A binder for this site on the galactoside O-acetyltransferase from Erysipelotrichales faces a chemically mixed surface. A helix carries carboxylates and amides alongside leucines, and the adjoining loop and strand add aromatic rings. Burying the nonpolar groups is favorable, but each polar group covered in the process loses water and needs another partner.

The target sequence, which may be one domain of the enzyme: MNIFERLKSGEAIHMRKDKAYQTTALAEMNRCRKLCFTINHSEPDNDLLGSLEQELFSQSMSFSSYFTPPFQVDFGCQMTIGEHVFANHGLICMSAGGITLEAGVMLGPNVSLLTVNHDFNDLQIICCKPTVIKKGAWLGANVTVLPVLRFMKARLLAAAA

The starting binder, a nanobody of 121 residues: QVQLVETGGGLVQPGGSLRLSCAASGFTFSKSILGWARQVPGKGLEWVSYISIRDFTRYQDSVKGRFTISRDNAKSTVYLQMNSLKPEDTAVYYCATFKFDIPGPLELDSWGQGTQVTVSS

Backbone model:
Amino acid sequence: MNIFERLKSGEAIHMRKDKAYQTTALAEMNRCRKLCFTINHSEPDNDLLGSLEQELFSQSMSFSSYFTPPFQVDFGCQMTIGEHVFANHGLICMSAGGITLEAGVMLGPNVSLLTVNHDFNDLQIICCKPTVIKKGAWLGANVTVLPVLRFMKARLLAAAA
Amino acid sequence: QVQLVETGGGLVQPGGSLRLSCAASGFTFSKSILGWARQVPGKGLEWVSYISIRDFTRYQDSVKGRFTISRDNAKSTVYLQMNSLKPEDTAVYYCATFKFDIPGPLELDSWGQGTQVTVSS
């Protein structure tokens, strides 16, 4: 299995010792950091921003979907974004464990989607779990989604209390 | 004023190859999303491939691995190299520009007259 499949599987990965993490995964994080910087500092030209987001997510983002800058995604290749998905500004994706946004998902401003857990006894070890936001779900402003949560179609979460 | 002129179509046997070319004018080529759409007989217009303003490419699943899109900004020309052609690739192929209608989808914007590609024994 490649490093991205291993991350999605929840395999314990030592970030400093795993050779594939140190090379391939960090290269992907760096690619995404550069693309997000460019997106977040670009003029709001639809064709430029749309093209940059397609480059960030490759074929994993539907043409009908869009994240409003600014946003940050750590692992663009670990995102799956269905048709008619819209995220308002301020999205944070720690996507090493895989994030799936099914068709029609709407994300309010400043939502955080997390997939990474650190080992309690060694913080350099991560165990990831995928996050799936189910078809038609609508997440309100400032919602933080922890690993392993699933959201059903057309459900709305209140802002975190 | 936008002009897109396709060439390179023709009759080819299954497994053969063709290279389509599209000469473009009337717009800023290097800042445009270019691509190809096709009209299959008895079906609607479908996208085939595009190349972004940053030269990122995407392909319809049915042509992935067989077709390659490229462009030459200095010549304002976009190409489609079509290999391992199948009878189901028979269509009129249109060179096209695409636009993102944010928050909506990527849409076909302008297109040329088309060039016929026929894959038959």

Residues are numbered sequentially along each chain, without an antibody numbering scheme. All structures and binding effects described here are computed, and none is measured.

Initially, the binder's CDR2 lies against target Leu48, Leu52 and the stretch from Gln54 to Phe63, while CDR3 reaches target Asn46, Asp47, Phe63 and Tyr66. Each variant is made from, and compared with, the best design so far, called the baseline.

## Positions 102 and 105

At first pass, arginine in place of Ile102 with aspartate in place of Pro105 seems to help predicted binding. In CDR3, Ile102 rests against target Asn46 and Tyr66, and Pro105 against target Ser64. Their replacements only graze the target, at Asn46 and Phe63 respectively, and the salt bridge from binder Lys99 to target Asp47 disappears. These thinner contacts do not explain the gain. Both swaps enter the baseline.

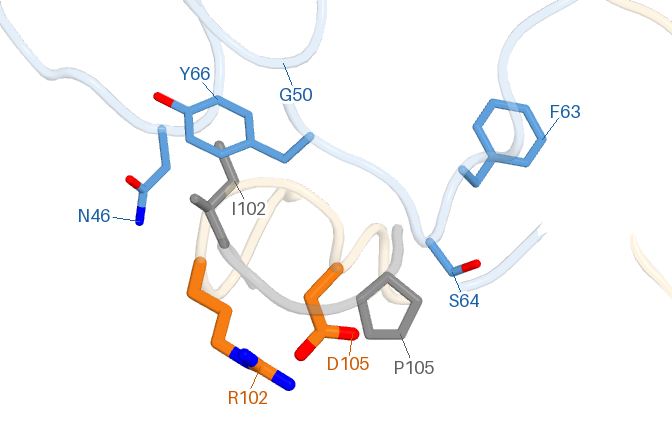
Arginine in place of Ile102 and aspartate in place of Pro105, with old side chains in gray, new ones in orange, and target Asn46, Gly50, Phe63, Ser64 and Tyr66 in blue. Only one of the repeated predictions is pictured each time, with dashes for its possible hydrogen bonds; the text goes by what most predictions agree on, which may be fewer bonds.

## Positions 50 and 105

With serine in place of Tyr50 and glycine in place of Asp105, the target is predicted to be bound better than by the baseline. The small CDR2 serine gives up most of the tyrosine's contact with target Phe63, and Gly105 merely brushes Phe63 and Ser64. However, binder Ser52 now meets target Ser51, and Lys99 regains its salt bridge, although binder Lys64 loses a hydrogen bond to target Gln59. Less bulk, or one less negative charge facing an acidic site, may let the binder settle better. Both swaps are kept.

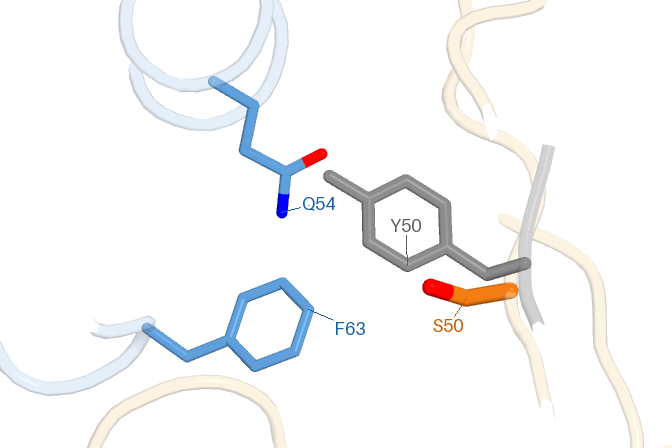
Serine in place of Tyr50, beside target Gln54 and Phe63.

## Positions 33 and 99

The expected effect on affinity of tyrosine in place of both Ile33 and Lys99 is strongly detrimental. The original residues, from CDR1 and CDR3, both lie against target Asp47, with the lysine pairing with its charge. Tyr33 only skims target Ser51 and Phe63, and Tyr99 hardly reaches Asp47. Leaving that carboxylate without its cation is a plausible cost, though the two swaps cannot be separated.

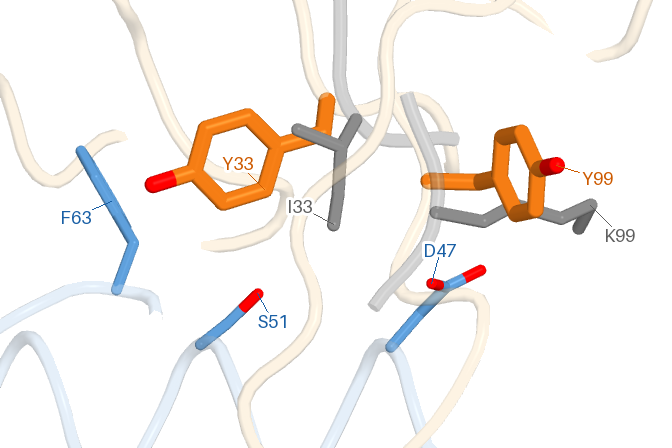
Tyrosine in place of Ile33 and of Lys99, with target Asp47, Ser51 and Phe63.

## Positions 54 and 106

The binder bearing tryptophan in place of Arg54 and tyrosine in place of Leu106 is predicted to engage the target far less tightly than the baseline does. Arg54 in CDR2 lies along target Leu52 and forms a salt bridge with Glu55, while Leu106 in CDR3 sits against target Phe63. The variant yields no reliable placement, so its contacts are unknown. Tryptophan cannot supply the ion pair, and either ring might crowd the interface.

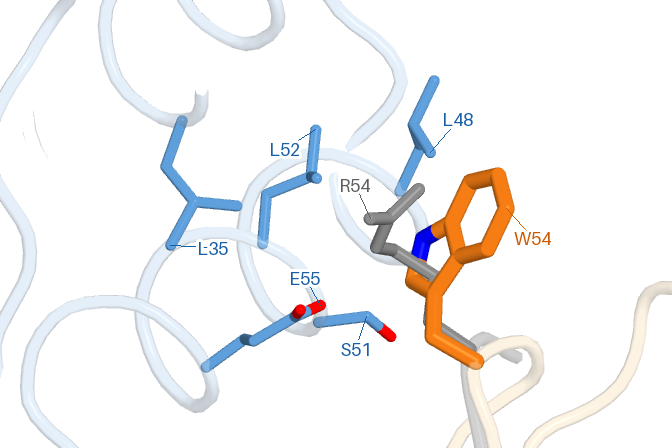
Tryptophan in place of Arg54, with the variant laid onto the earlier design's pose near target Leu35, Leu48, Ser51, Leu52 and Glu55.

## Position 58

Swap in methionine in place of Arg58 and the nanobody ends up a much weaker binder in the prediction. This CDR2 arginine contacts target Gln59 and Phe63 and hydrogen-bonds to Gln59 and the Met61 backbone. Methionine has no side-chain donor for those bonds, but the modelled complex is too uncertain to show whether that is the cause.

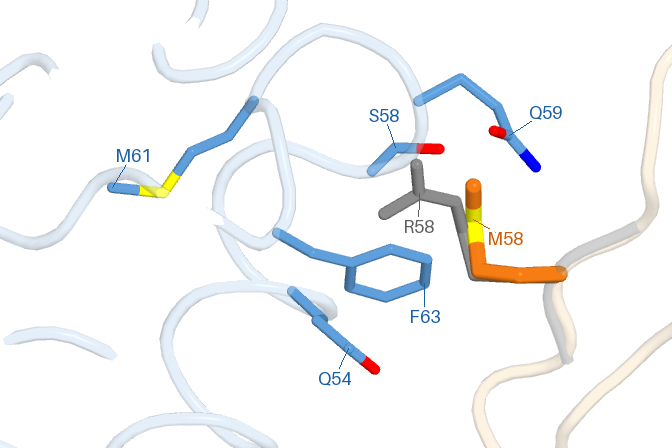
Methionine in place of Arg58, with the variant laid onto the earlier design's pose near target Gln54, Ser58, Gln59, Met61 and Phe63.

## Position 107

Arginine in place of Glu107 amounts to a predicted improvement. Neither side chain holds a steady contact with the target from this CDR3 position. Elsewhere, binder Arg102 gains contact with target Leu49 and Lys64 recovers its bond to target Gln59, while Lys99 lies less closely against target Asp47 but keeps the salt bridge. The effect is presumably indirect, since the charge reversal could suit the acidic helix or reposition the loop. Arg107 joins the baseline.

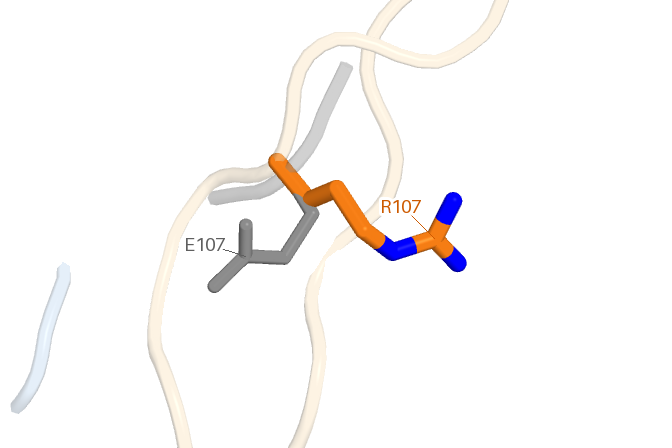
Arginine in place of Glu107, with no target residue close enough to be drawn.

## Positions 103 and 105

On a first look, methionine in place of Pro103 with alanine in place of Gly105 seems to hurt predicted binding. The proline only grazes target Tyr66, whereas methionine reaches target Phe86, and position 105 stays in faint contact with target Ser64. Meanwhile Arg102, between Asn46 and Leu49 of the target in the baseline, loses both contacts and its salt bridge to Glu53. The new nonpolar contact apparently does not repay this disturbance of CDR3.

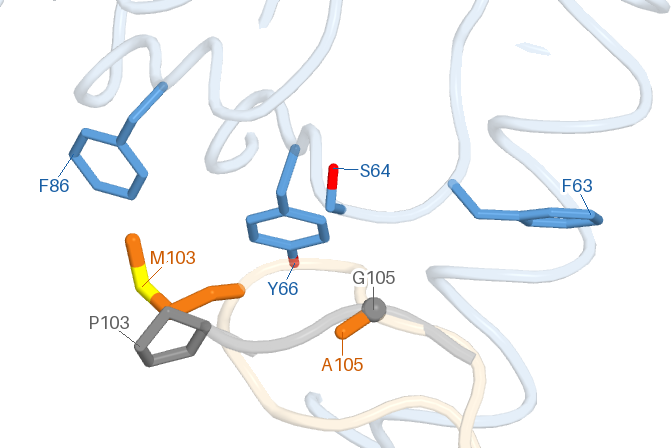
Methionine in place of Pro103 and alanine in place of Gly105, with target Phe63, Ser64, Tyr66 and Phe86.

## Positions 100 and 106

Following the introduction of threonine in place of Phe100 and arginine in place of Leu106, the target is expected to be bound far worse than by the baseline. Phe100 in CDR3 spans target Asn46, Asp47, Gly50, Gln54 and Phe63. Threonine adds hydrogen bonds at Asn46 and Asp47 but reaches none of the other three. Arg106 still meets target Phe63, yet the binder's framework Trp47 leaves that ring. Extra polar bonds appear to be a poor exchange for broad nonpolar cover, though either swap may be responsible.

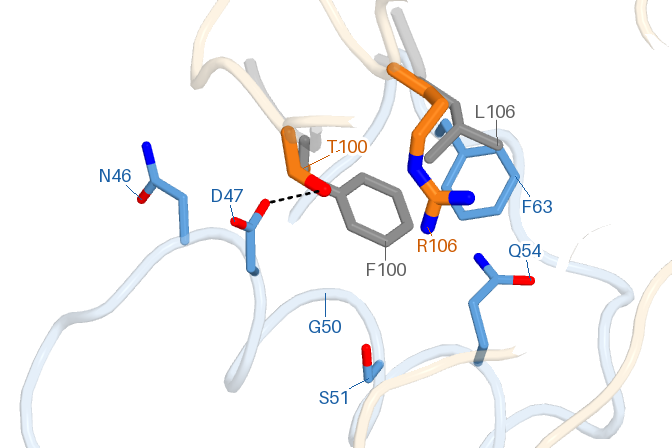
Threonine in place of Phe100 and arginine in place of Leu106, with target Asn46, Asp47, Gly50, Ser51, Gln54 and Phe63.

## Positions 102 and 105 revisited

Isoleucine in place of Arg102 with proline in place of Gly105 has a strongly detrimental computed effect on affinity. Both are the starting residues. Isoleucine keeps the contacts with target Asn46 and Tyr66, but misses Leu49 and cannot pair with Glu53, while proline rests on target Ser64. Arginine plausibly fits here because its long aliphatic stem can lie against the target while its charged tip reaches the glutamate.

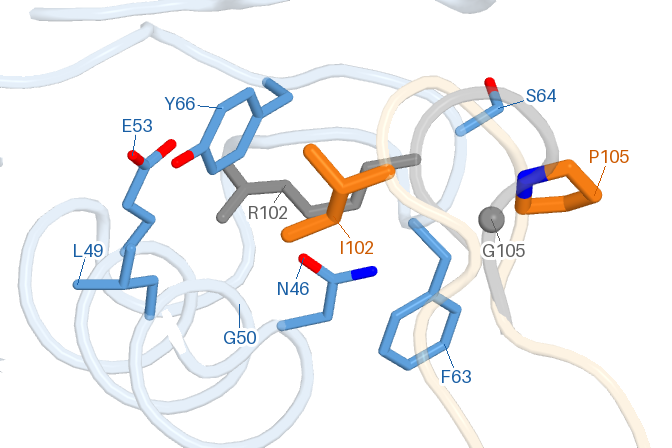
Isoleucine in place of Arg102 and proline in place of Gly105, with target Asn46, Leu49, Gly50, Glu53, Phe63, Ser64 and Tyr66.

## Position 105 alone

Bearing only proline in place of Gly105, the binder is modelled as engaging the target less tightly than the baseline does. Proline makes firmer contact with target Ser64, and binder Pro103 closes on target Tyr66, so lost contact is not the explanation. The loop may need glycine's backbone freedom. The penalty is smaller than in the preceding variant, which suggests that Arg102 makes a contribution of its own.

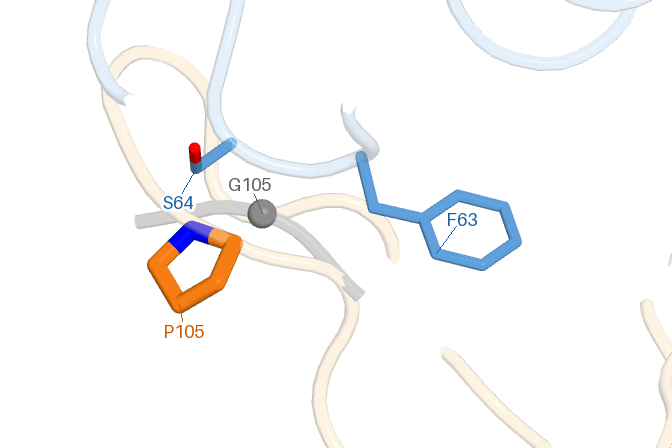
Proline in place of Gly105, beside target Phe63 and Ser64.

## Position 58 revisited

Put serine in place of Arg58 and the predicted binding ends up much like the baseline's. Serine keeps contact with target Gln59 but gives up Phe63 and the hydrogen bonds to Gln54 and the Met61 backbone. The backbone of binder Tyr59 now bonds to target Gln59, while Lys64 lets go of it. The arginine's hydrogen bonds thus look dispensable in this background. Arg58 stays in the baseline.

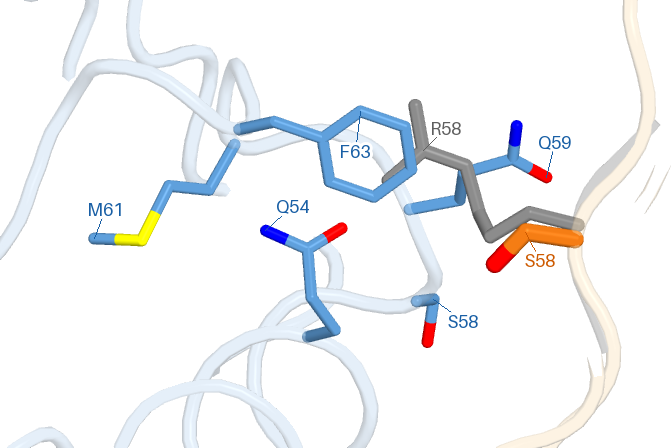
Serine in place of Arg58, with target Gln54, Ser58, Gln59, Met61 and Phe63.

## Positions 56 and 106

In summary, histidine in place of Phe56 with tryptophan in place of Leu106 is a large predicted setback. Phe56 in CDR2 covers target Gln54, Glu55 and Ser58. The smaller, more polar histidine bonds to the Gln54 backbone but loses Ser58, and tryptophan meets target Phe63 as leucine does. The contacts do not account for so large a drop, although every variant that replaces Leu106 with something larger has fared badly.

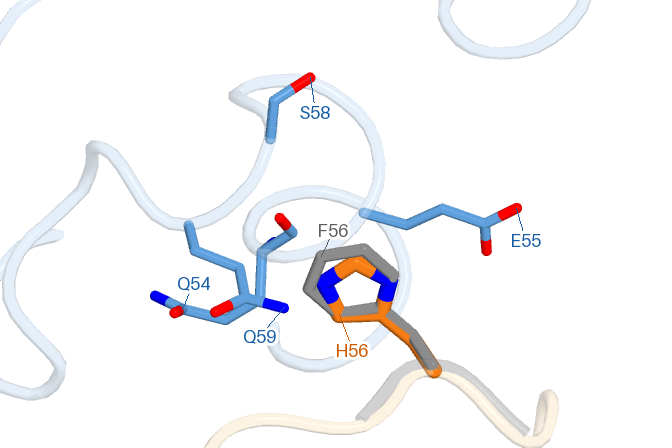
Histidine in place of Phe56, with target Gln54, Glu55, Ser58 and Gln59.

## Positions 53 and 102

Tryptophan in place of Ile53 with tyrosine in place of Arg102 appears, on computation, to hurt binding. The CDR2 tryptophan meets target Leu48 just as isoleucine does. Tyr102 retains target Asn46 and Tyr66 but loses Leu49 and the Glu53 salt bridge, and binder Ile33 leaves target Asp47. The resemblance to isoleucine at 102 supports a preference for a cation there, without clearing the tryptophan.

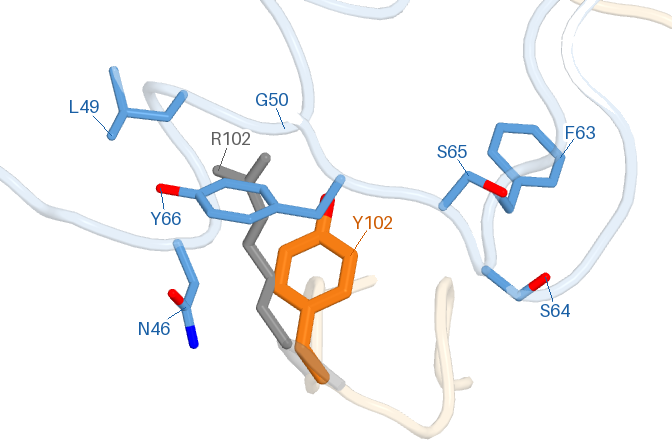
Tyrosine in place of Arg102, with target Asn46, Leu49, Gly50, Phe63, Ser64, Ser65 and Tyr66.

## Position 56

With proline in place of Phe56, the target is predicted to be bound worse than by the baseline. Proline touches target Glu55 and Gln59 but uncovers Gln54 and Ser58, and binder Ile53 shifts from target Leu48 to Asp47. A flat aromatic ring probably covers this end of the helix better, and proline may also distort CDR2.

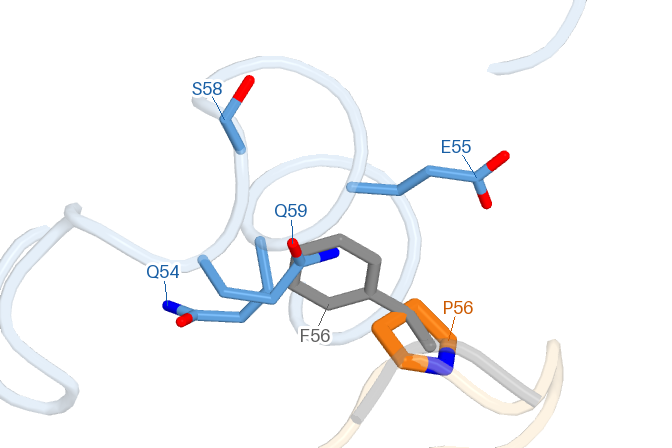
Proline in place of Phe56, with target Gln54, Glu55, Ser58 and Gln59.

## Positions 54 and 100

The effect expected from tyrosine in place of both Arg54 and Phe100 is a large loss of affinity. Tyr54 lies against target Leu48 and Leu52 but forfeits the Glu55 salt bridge. Tyr100 adds a hydrogen bond to the target's Phe63 backbone while losing Asn46 and Gln54, and binder Trp47 again parts from Phe63. Either the missing ion pair or a hydroxyl that displaces the ring at 100 could be costly.

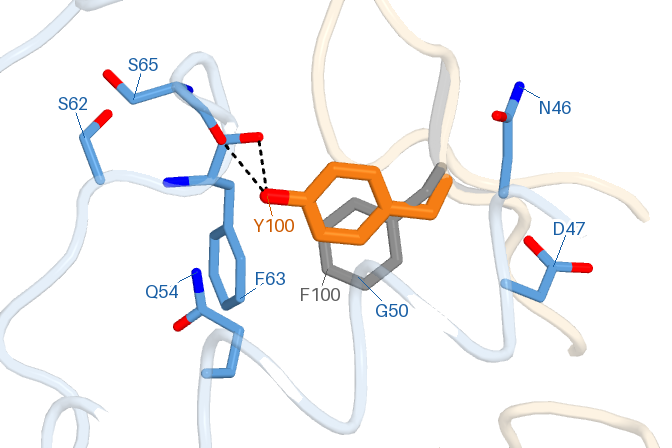
Tyrosine in place of Phe100, with target Asn46, Asp47, Gly50, Gln54, Ser62, Phe63 and Ser65.

## Positions 104 and 105

The binder with lysine in place of Gly104 and arginine in place of Gly105 is computed to engage the target far less tightly than the baseline does. Both glycines only brush the target near Ser64. Lys104 reaches target Tyr66 and Arg105 adds no firm contact, while binder Arg102 loses target Leu49, Glu53 and Tyr66. Positive charge is evidently not enough, and long side chains here probably reshape the loop that positions Arg102.

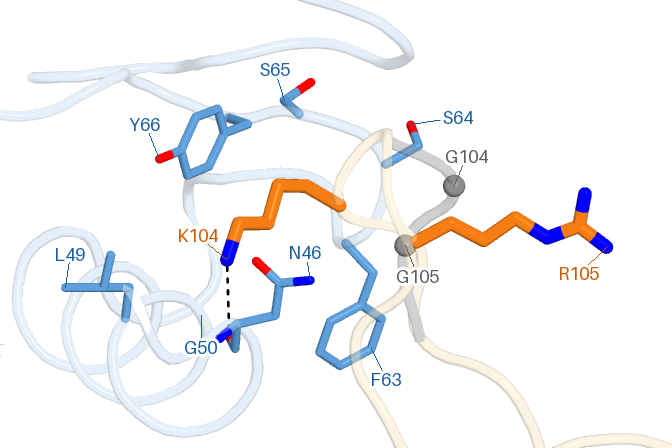
Lysine in place of Gly104 and arginine in place of Gly105, with the old binder laid onto the new pose near target Asn46, Leu49, Gly50, Phe63, Ser64, Ser65 and Tyr66.

## Positions 56 and 99

Swap in tyrosine in place of Phe56 and arginine in place of Lys99, and the variant is expected to bind about as well as the baseline. Tyrosine covers the same three target residues as phenylalanine. Arginine preserves the salt bridge to target Asp47 and lies more closely against it. Both swaps conserve the local chemistry, which fits the outcome, although opposing effects could cancel. The baseline is unchanged.

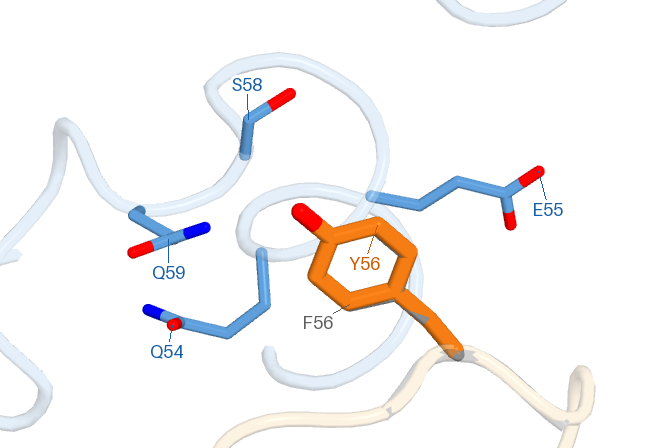
Tyrosine in place of Phe56, with target Gln54, Glu55, Ser58 and Gln59.

## Positions 58 and 99

Methionine in place of Arg58 with arginine in place of Lys99 comes out as a predicted improvement. Methionine trades the arginine's hydrogen bonds for nonpolar contact across target Gln54, Gln59 and Phe63, and the binder's Tyr59 backbone takes over from Lys64 in bonding to Gln59. Arg99 again both touches and pairs with target Asp47. The same methionine fared very badly before Arg107 and Arg99 were present, so its value seems to depend on its background, for reasons the contacts do not reveal. Both swaps are kept.

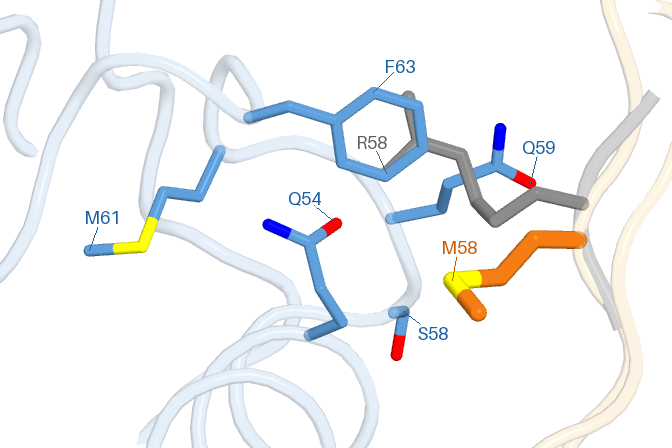
Methionine in place of Arg58, with target Gln54, Ser58, Gln59, Met61 and Phe63.

## The resulting design

This last variant is the best overall, with a confidently modelled interface and predicted binding far better than that of the starting nanobody. It differs from the start by Ser50, Met58, Arg99, Arg102, Gly105 and Arg107.

Its sequence: QVQLVETGGGLVQPGGSLRLSCAASGFTFSKSILGWARQVPGKGLEWVSSISIRDFTMYQDSVKGRFTISRDNAKSTVYLQMNSLKPEDTAVYYCATFRFDRPGGLRLDSWGQGTQVTVSS

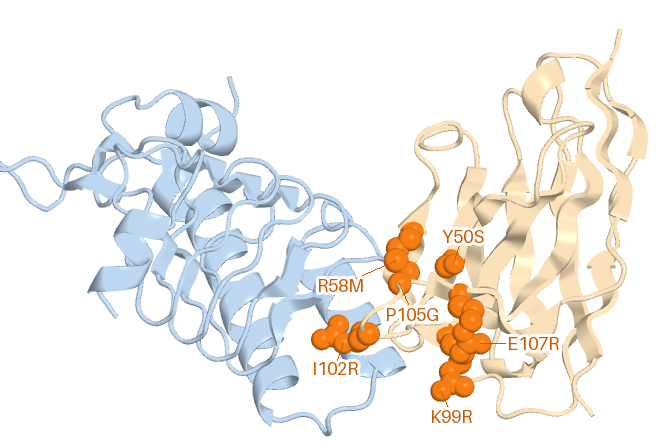
The whole final complex, with the target in pale blue, the binder in pale orange and the side chains that differ from the start as orange spheres.

## What the target asks of a binder

The predictions favor a cation for each of three carboxylates on the target helix: arginine or lysine at binder position 99 for Asp47, Arg102 for Glu53, and Arg54 for Glu55. Arg102 is the best supported, and in the final model it also bonds to the target's Phe67 backbone. Arginine is favored over glutamate at 107 even without direct contact.

Between these ion pairs, the predictions favor nonpolar cover. Binder Phe100 spans the helix and reaches target Phe63, which binder Trp47, Met58 and Leu106 also contact, while Ile33 rests against target Asp47. Position 56 suits phenylalanine and apparently tolerates tyrosine. Position 58 can do without arginine's hydrogen bonds, but methionine is favored only alongside Arg99 and Arg107.

The models argue against proline at 56 or 105. They also caution against aromatic replacements for the three cations, larger residues at 106, polar substitutes for Phe100, and changes within Pro103 to Gly105 that dislodge Arg102, although this evidence comes from paired swaps.